# Editing a minibinder against an Acidovorax ATPase

The target was an ATPase from Acidovorax sp. Root217, possibly a single domain of it.

Target sequence: MSQSPFTAAAALGSVHSSHTIRIAAPADSALMFFTPEGESHWVPGWAPRYLNSLDGHTREGLVFTTGEADEFTIWLVSRFDTAERRAQYVRTTPALRTGTVEIACTPVGDSACDVTVGYALTALTPAGLESLGTYRGTAFVDMIEGWATLIHQRLPGLLLAGIGE

Starting binder: SAVPEFKTAEELMQGLVEWWEKALVKYGGKDLTSEQRAQLRSFIAQLERAIASEKDEKTRKKLKFLYNTGRIILKEAEKADQ

Predicted starting complex, target first:
Amino acid sequence: MSQSPFTAAAALGSVHSSHTIRIAAPADSALMFFTPEGESHWVPGWAPRYLNSLDGHTREGLVFTTGEADEFTIWLVSRFDTAERRAQYVRTTPALRTGTVEIACTPVGDSACDVTVGYALTALTPAGLESLGTYRGTAFVDMIEGWATLIHQRLPGLLLAGIGE
Amino acid sequence: SAVPEFKTAEELMQGLVEWWEKALVKYGGKDLTSEQRAQLRSFIAQLERAIASEKDEKTRKKLKFLYNTGRIILKEAEKADQ
């Protein structure tokens, strides 16, 4: 077993997917929905554990973990640009996959925005390779549209809790 | 099924949150029944009045966010009816 922990098939397994959703909130507010703190309000089971912060507020360089067992994931906030309304997260699930998540919020008038969510993932294991299809094509679109549904169902609560201020 | 007249901005905003989450509101509002649309119009009317009388700027900003969000959902729901 002198070879890389990747197999050739795992090394060839990557996805790059992007999808845009409309959110009924201003772009500056919507960016905050896609942070570890914001996602605690709408992502079922989301429970970030912060490794280098006591307050859980999002900033570049924030490191946190989520999930358990094979879905245990280490996150780094690699870009958090409120002026440009963009964020980037490095995420690594050692048992499965690693890559980036990008968020870009574009204003649509004063009270709505388009949010583009981009995933670029590479499989680390054969199990990760088998699961990459969930981040591709219609499965990916359905996932991001599902985010829009969850956000909208919780939108007044997000705003009242101060997420998006 | 009627939305009460809330006495404070805080009670109004909390009442809207509770109603909204139970209604499972989605963008476009096409899943809202006629009764739920009428309820949303009542919340929006109360929000408009609360914005006009609210003196605390932080609270007024929250009221405006909720008002604008409710208006977007209602407008999209009414377009779907046509």

All structures and outcomes here were computed, and none was measured in an assay.

## The binder's loop and helix 1

Trial 1. Following Y27->H, the binder was predicted to bind much more weakly. Its loop tyrosine had rested against target R22, A24 and H152, whereas histidine only grazed target T149. Binder L24 also lost contact with target Q153, and binder V25 lost its backbone hydrogen bond to that residue. The larger ring may have held the loop in place. The starting design remained the reference.

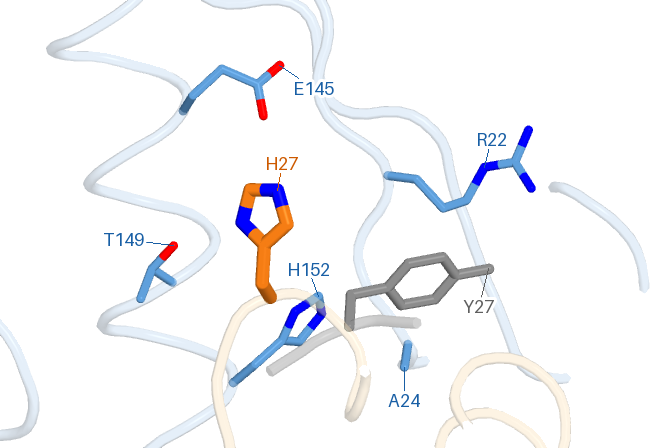
Y27->H with target R22, A24, T149 and H152, showing the old side chain in gray, the new in orange and target residues in blue. Throughout, dashed lines are the polar contacts of just the one model drawn; some don't hold up in repeat predictions, and the text doesn't count them.

Trial 2, E21->P/Y27->F, had a strongly unfavorable predicted effect. In helix 1, binder E21 had formed a salt bridge with target R154; proline just brushed Q153 and R154. Phenylalanine found no lasting contact, and the loop again lost its hold on target Q153. Proline can disrupt a helix and phenylalanine lacks tyrosine's hydroxyl, so either could have mattered. Neither was kept.

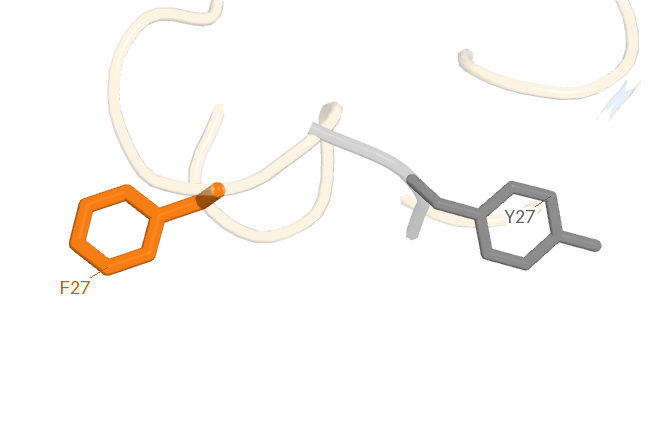
Y27->F, with the old binder overlaid on the new pose and no target residue near enough to draw.

## Helix 3, with position 21

Trial 3. T69->S/G70->S pushed predicted binding upward. In helix 3, binder S69 preserved threonine's hydrogen bond to the backbone of target A24 but gave up contact with target L155. Position 70 had no stable target contact before or after. Replacing glycine may have steadied the helix, though the edits were never separated. This design became the reference.

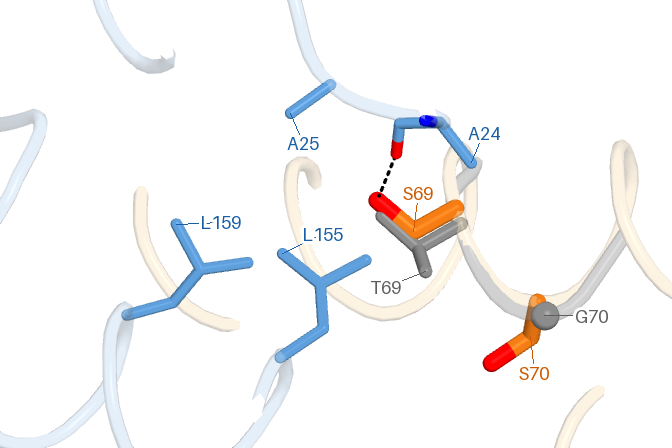
T69->S/G70->S with target A24, A25, L155 and L159.

Trial 4. With E21->H/I72->E, the modelled association deteriorated sharply. Histidine only skimmed target Q153 and R154, where glutamate had lain against R154. Binder position 72 kept target A24 and traded S111 for A112, while binder I73 moved against A24. Losing an acid near arginine, or placing one among alanines, could explain the decline. Both edits were dropped.

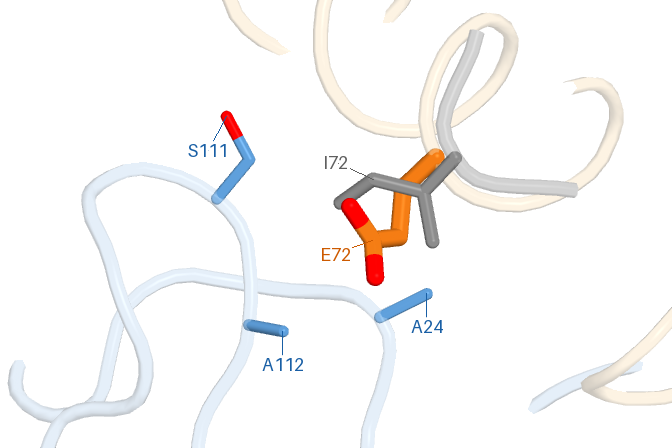
I72->E with target A24, S111 and A112.

Trial 5. Following F65->W, predicted binding was about as strong as before. Either ring lay against target L159 and E165. Binder K62 gained contact with target L160, and binder N68 a hydrogen bond to target S111, without evident benefit. The site apparently had room for a larger ring, but F65 stayed.

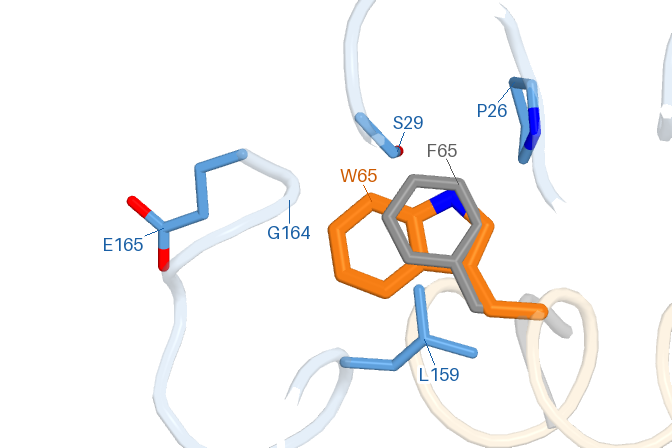
F65->W with target P26, S29, L159 and E165.

Trial 6, E21->K/I72->L, was computed to be very unfavorable for binding. Leucine retained target A24 and S111 and added A112. Lysine left target R154 and only brushed Q153. Repulsion between lysine and arginine made E21->K the likelier cause, although it was not tested alone. The reference stood.

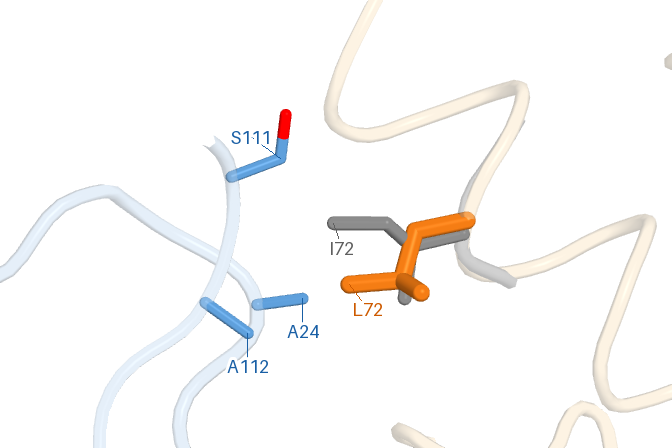
I72->L with target A24, S111 and A112.

Trial 7. K62->H/I73->L drove predicted binding far downward. Binder K62 had formed a salt bridge with target E165; histidine replaced it with a hydrogen bond and touched target L160. Leucine lost isoleucine's faint contact with target A24, and binder L66 came away from target L159. Helix 3 may have seated less well through either edit, and neither was kept.

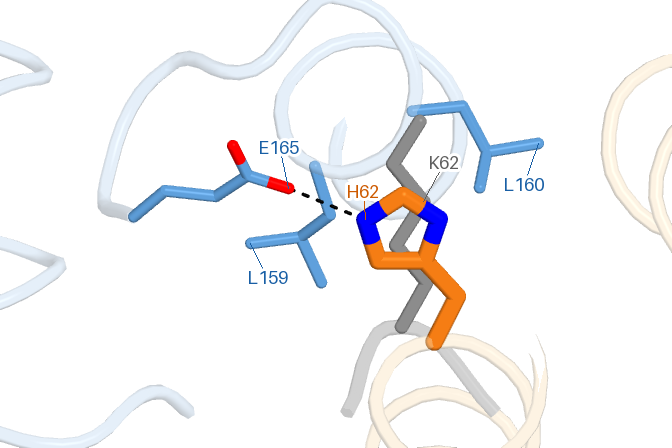
K62->H with target L159, L160 and E165.

Trial 8. With I73->T, the modelled association worsened greatly. Threonine lost the light touch on target A24, and neighbouring binder I72 lost A24 too. Such small contact changes hardly explained the drop. Isoleucine's particular shape may have supported helix 3, which would also fit the leucine result. I73 was retained.

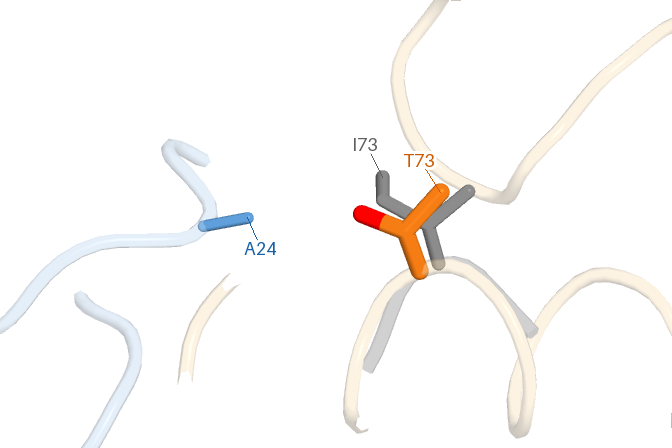
I73->T with target A24.

## The loop and the contacts on either side

Trial 9. Following E21->K/Y27->V, the binder was expected to bind far more weakly. Lysine lost target R154, and valine met target T149 instead of R22, A24 and H152. Binder L24 and V25 made new backbone hydrogen bonds to target Q153, but V25's original one disappeared. Binder N68 gained a hydrogen bond to target S111, while binder V17 left G157. The new bonds apparently could not compensate, and the pair was discarded.

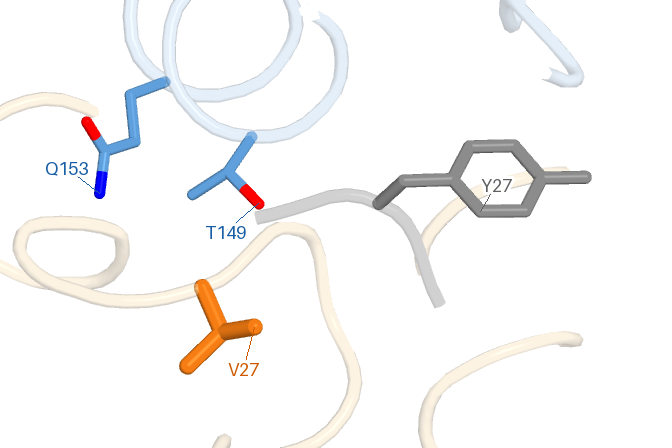
Y27->V with target T149 and Q153, the old binder overlaid on the new pose.

Trial 10, F65->R, had a favorable predicted effect. Arginine kept contact with target L159 and formed a salt bridge with target E165. Its hydrocarbon stem and charged tip plausibly suited a leucine next to an acid. Binder K62 also gained target L160 and binder I72 gained A112, while binder V17 lost G157. The edit joined S69 and S70 in the new reference.

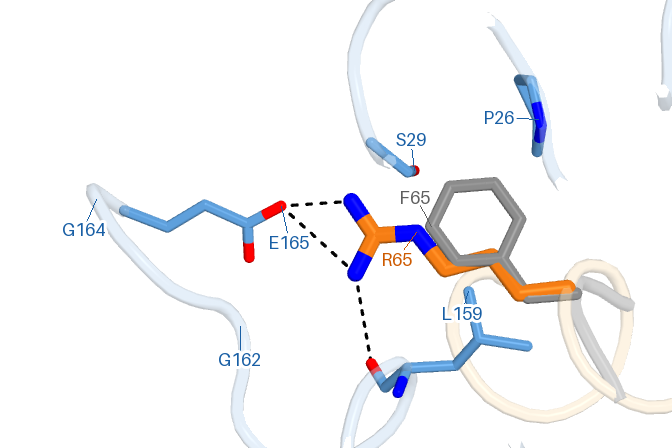
F65->R with target P26, S29, L159 and E165.

Trial 11. L24->Q/S69->G moved predicted binding downward. Binder position 24 only grazed target Q153 with either side chain. Glycine lost serine's hydrogen bond to the backbone of target A24 and may have loosened helix 3. That made it the more plausible cause, though it was not isolated. Neither edit was kept.

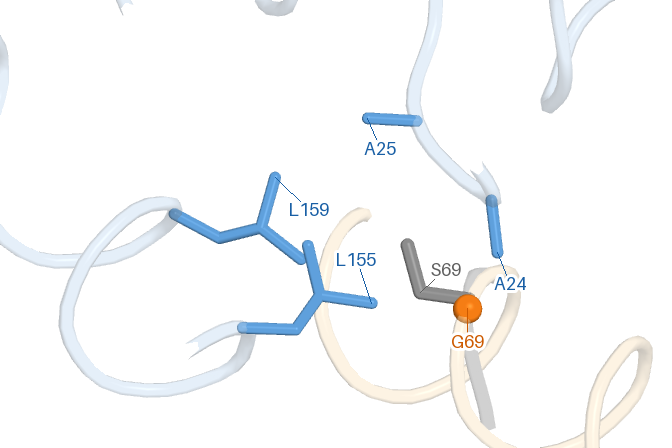
S69->G with target A24, A25, L155 and L159.

Trial 12. With L24->V/R65->H, the modelled association seemed to hold. Valine sat more closely against target Q153 than leucine had. Histidine retained target L159 but lost the salt bridge to E165. Either valine offset that loss or the bridge mattered less than trial 10 suggested. The reference was unchanged.

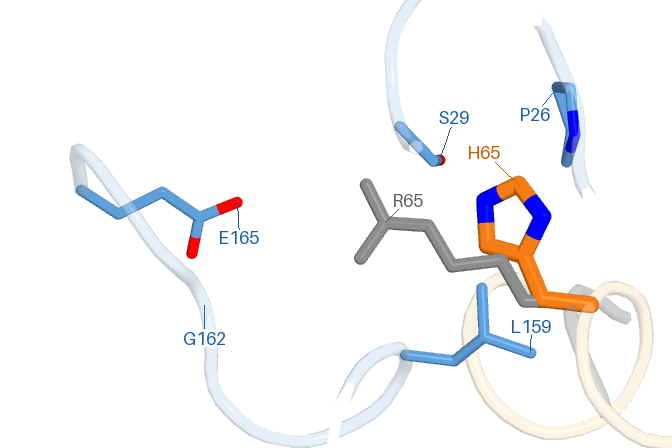
R65->H with target P26, S29, L159 and E165.

Trial 13. Following M13->R/I72->W, predicted binding was weaker. In helix 1, arginine kept methionine's contact with target L160 but brought charge to a hydrophobic spot. Tryptophan reached beyond target A24, S111 and A112 to R22, while binder Y27 lost R22 and A24, suggesting that the ring crowded it. Binder E21 left target R154, and binder K62 gained a hydrogen bond to the target L160 backbone. Both edits were set aside.

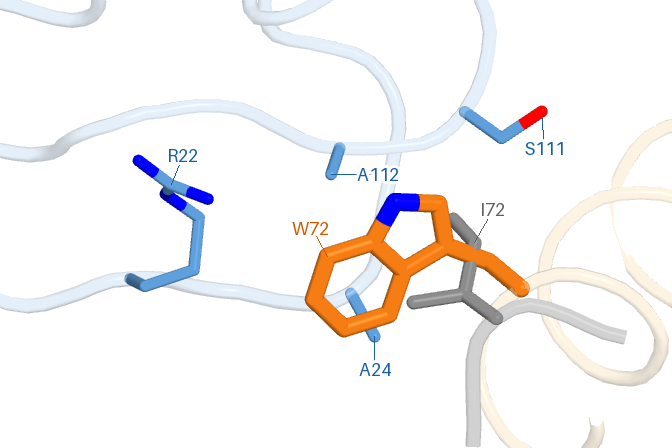
I72->W with target R22, A24, S111 and A112.

Trial 14, L24->M, was roughly neutral for predicted binding. Like leucine, methionine only skimmed target Q153, consistent with a peripheral position. Binder E21 lost target R154 at no clear cost, so that contact was apparently not essential in itself. L24 stayed.

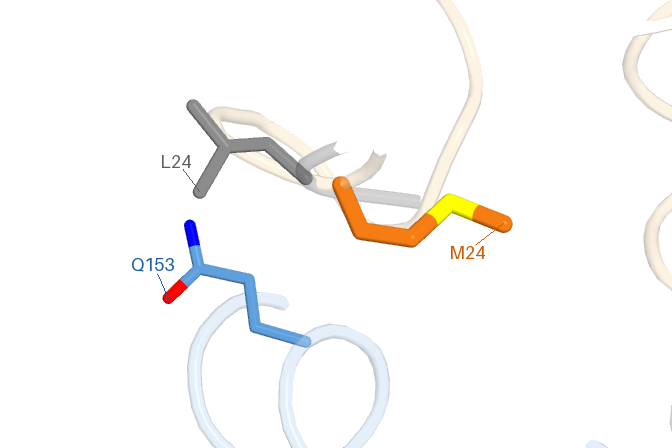
L24->M with target Q153.

## The faces of helices 1 and 3

Trial 15. K62->Y/I72->H left predicted binding about level. Tyrosine kept target L160 and added a hydrogen bond to E165. Histidine kept target A24, S111 and A112 and hydrogen-bonded to S111. The added bonds may only have replaced bonds to water. The pair was not adopted.

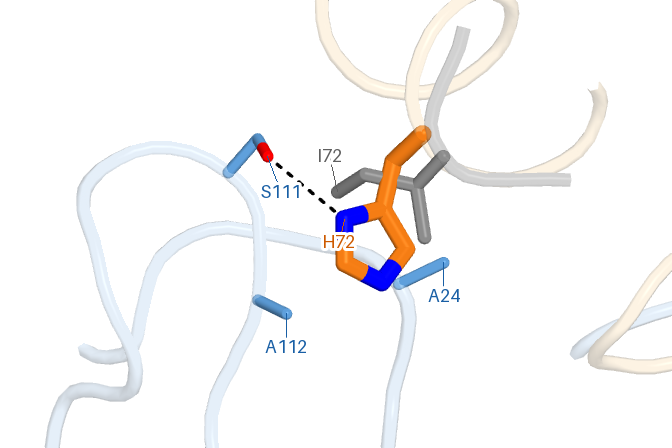
I72->H with target A24, S111 and A112.

Trial 16. With M13->F/I72->L, the modelled association appeared largely unchanged. Both new hydrophobic residues preserved their predecessors' contacts, F13 with target L160 and L72 with target A24, S111 and A112. Binder L16 gained target P156, and binder Y27 gained I23. Leucine's tolerance here pointed further toward E21->K as the cause in trial 6. The reference stood.

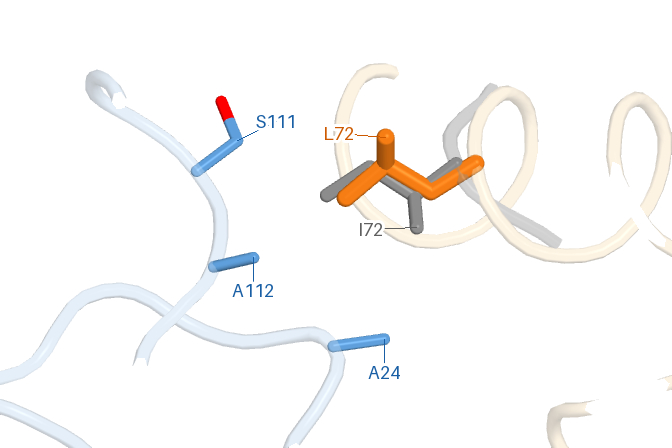
I72->L with target A24, S111 and A112.

Trial 17. Following L16->F, the binder was predicted to bind about as strongly as before. In helix 1, phenylalanine settled against target P156, which leucine had only brushed, but binder R65 lost target L159. The changes may have cancelled, and L16 was retained.

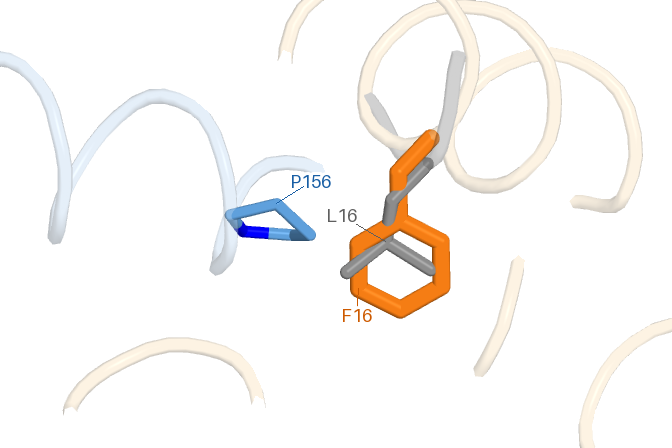
L16->F with target P156.

## What this target wants from a binder

The best design came from trial 10 and carried F65->R/T69->S/G70->S. Its predicted binding was far better than the start's, and its interface was modelled with confidence.

Final binder: SAVPEFKTAEELMQGLVEWWEKALVKYGGKDLTSEQRAQLRSFIAQLERAIASEKDEKTRKKLKRLYNSSRIILKEAEKADQ

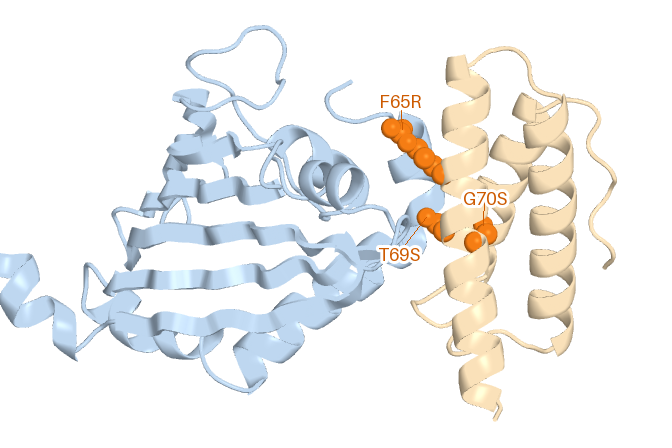
The final complex, with the target pale blue, the binder pale orange and side chains that differ from the start as orange spheres.

The predictions favored a hydrophobic face of binder M13, V17, W20 and L66 over the target patch of L155, P156, L159 and L160. Binder W20 and V25 hydrogen-bonded to the backbones of target H152 and Q153. V17, W20, V25 and L66 were never edited, so their role was inferred from contacts alone.

In helix 1 and the loop, the predictions favored glutamate at binder position 21 facing target R154, and tyrosine at 27 against target R22, A24 and H152. Every replacement of either accompanied a large decline, although only Y27->H was isolated. Binder position 24 tolerated other hydrophobic residues.

In helix 3, they favored arginine at 65, spanning target L159 and E165, and serines at 69 and 70, with S69 bonding to the target A24 backbone. Position 72 suited a medium-sized, uncharged side chain, and 73 did best as isoleucine.

The predictions argued most directly against histidine at 27 and threonine at 73. On evidence from paired edits, they also disfavored arginine at 13, lysine at 21, glycine at 69, and glutamate or tryptophan at 72.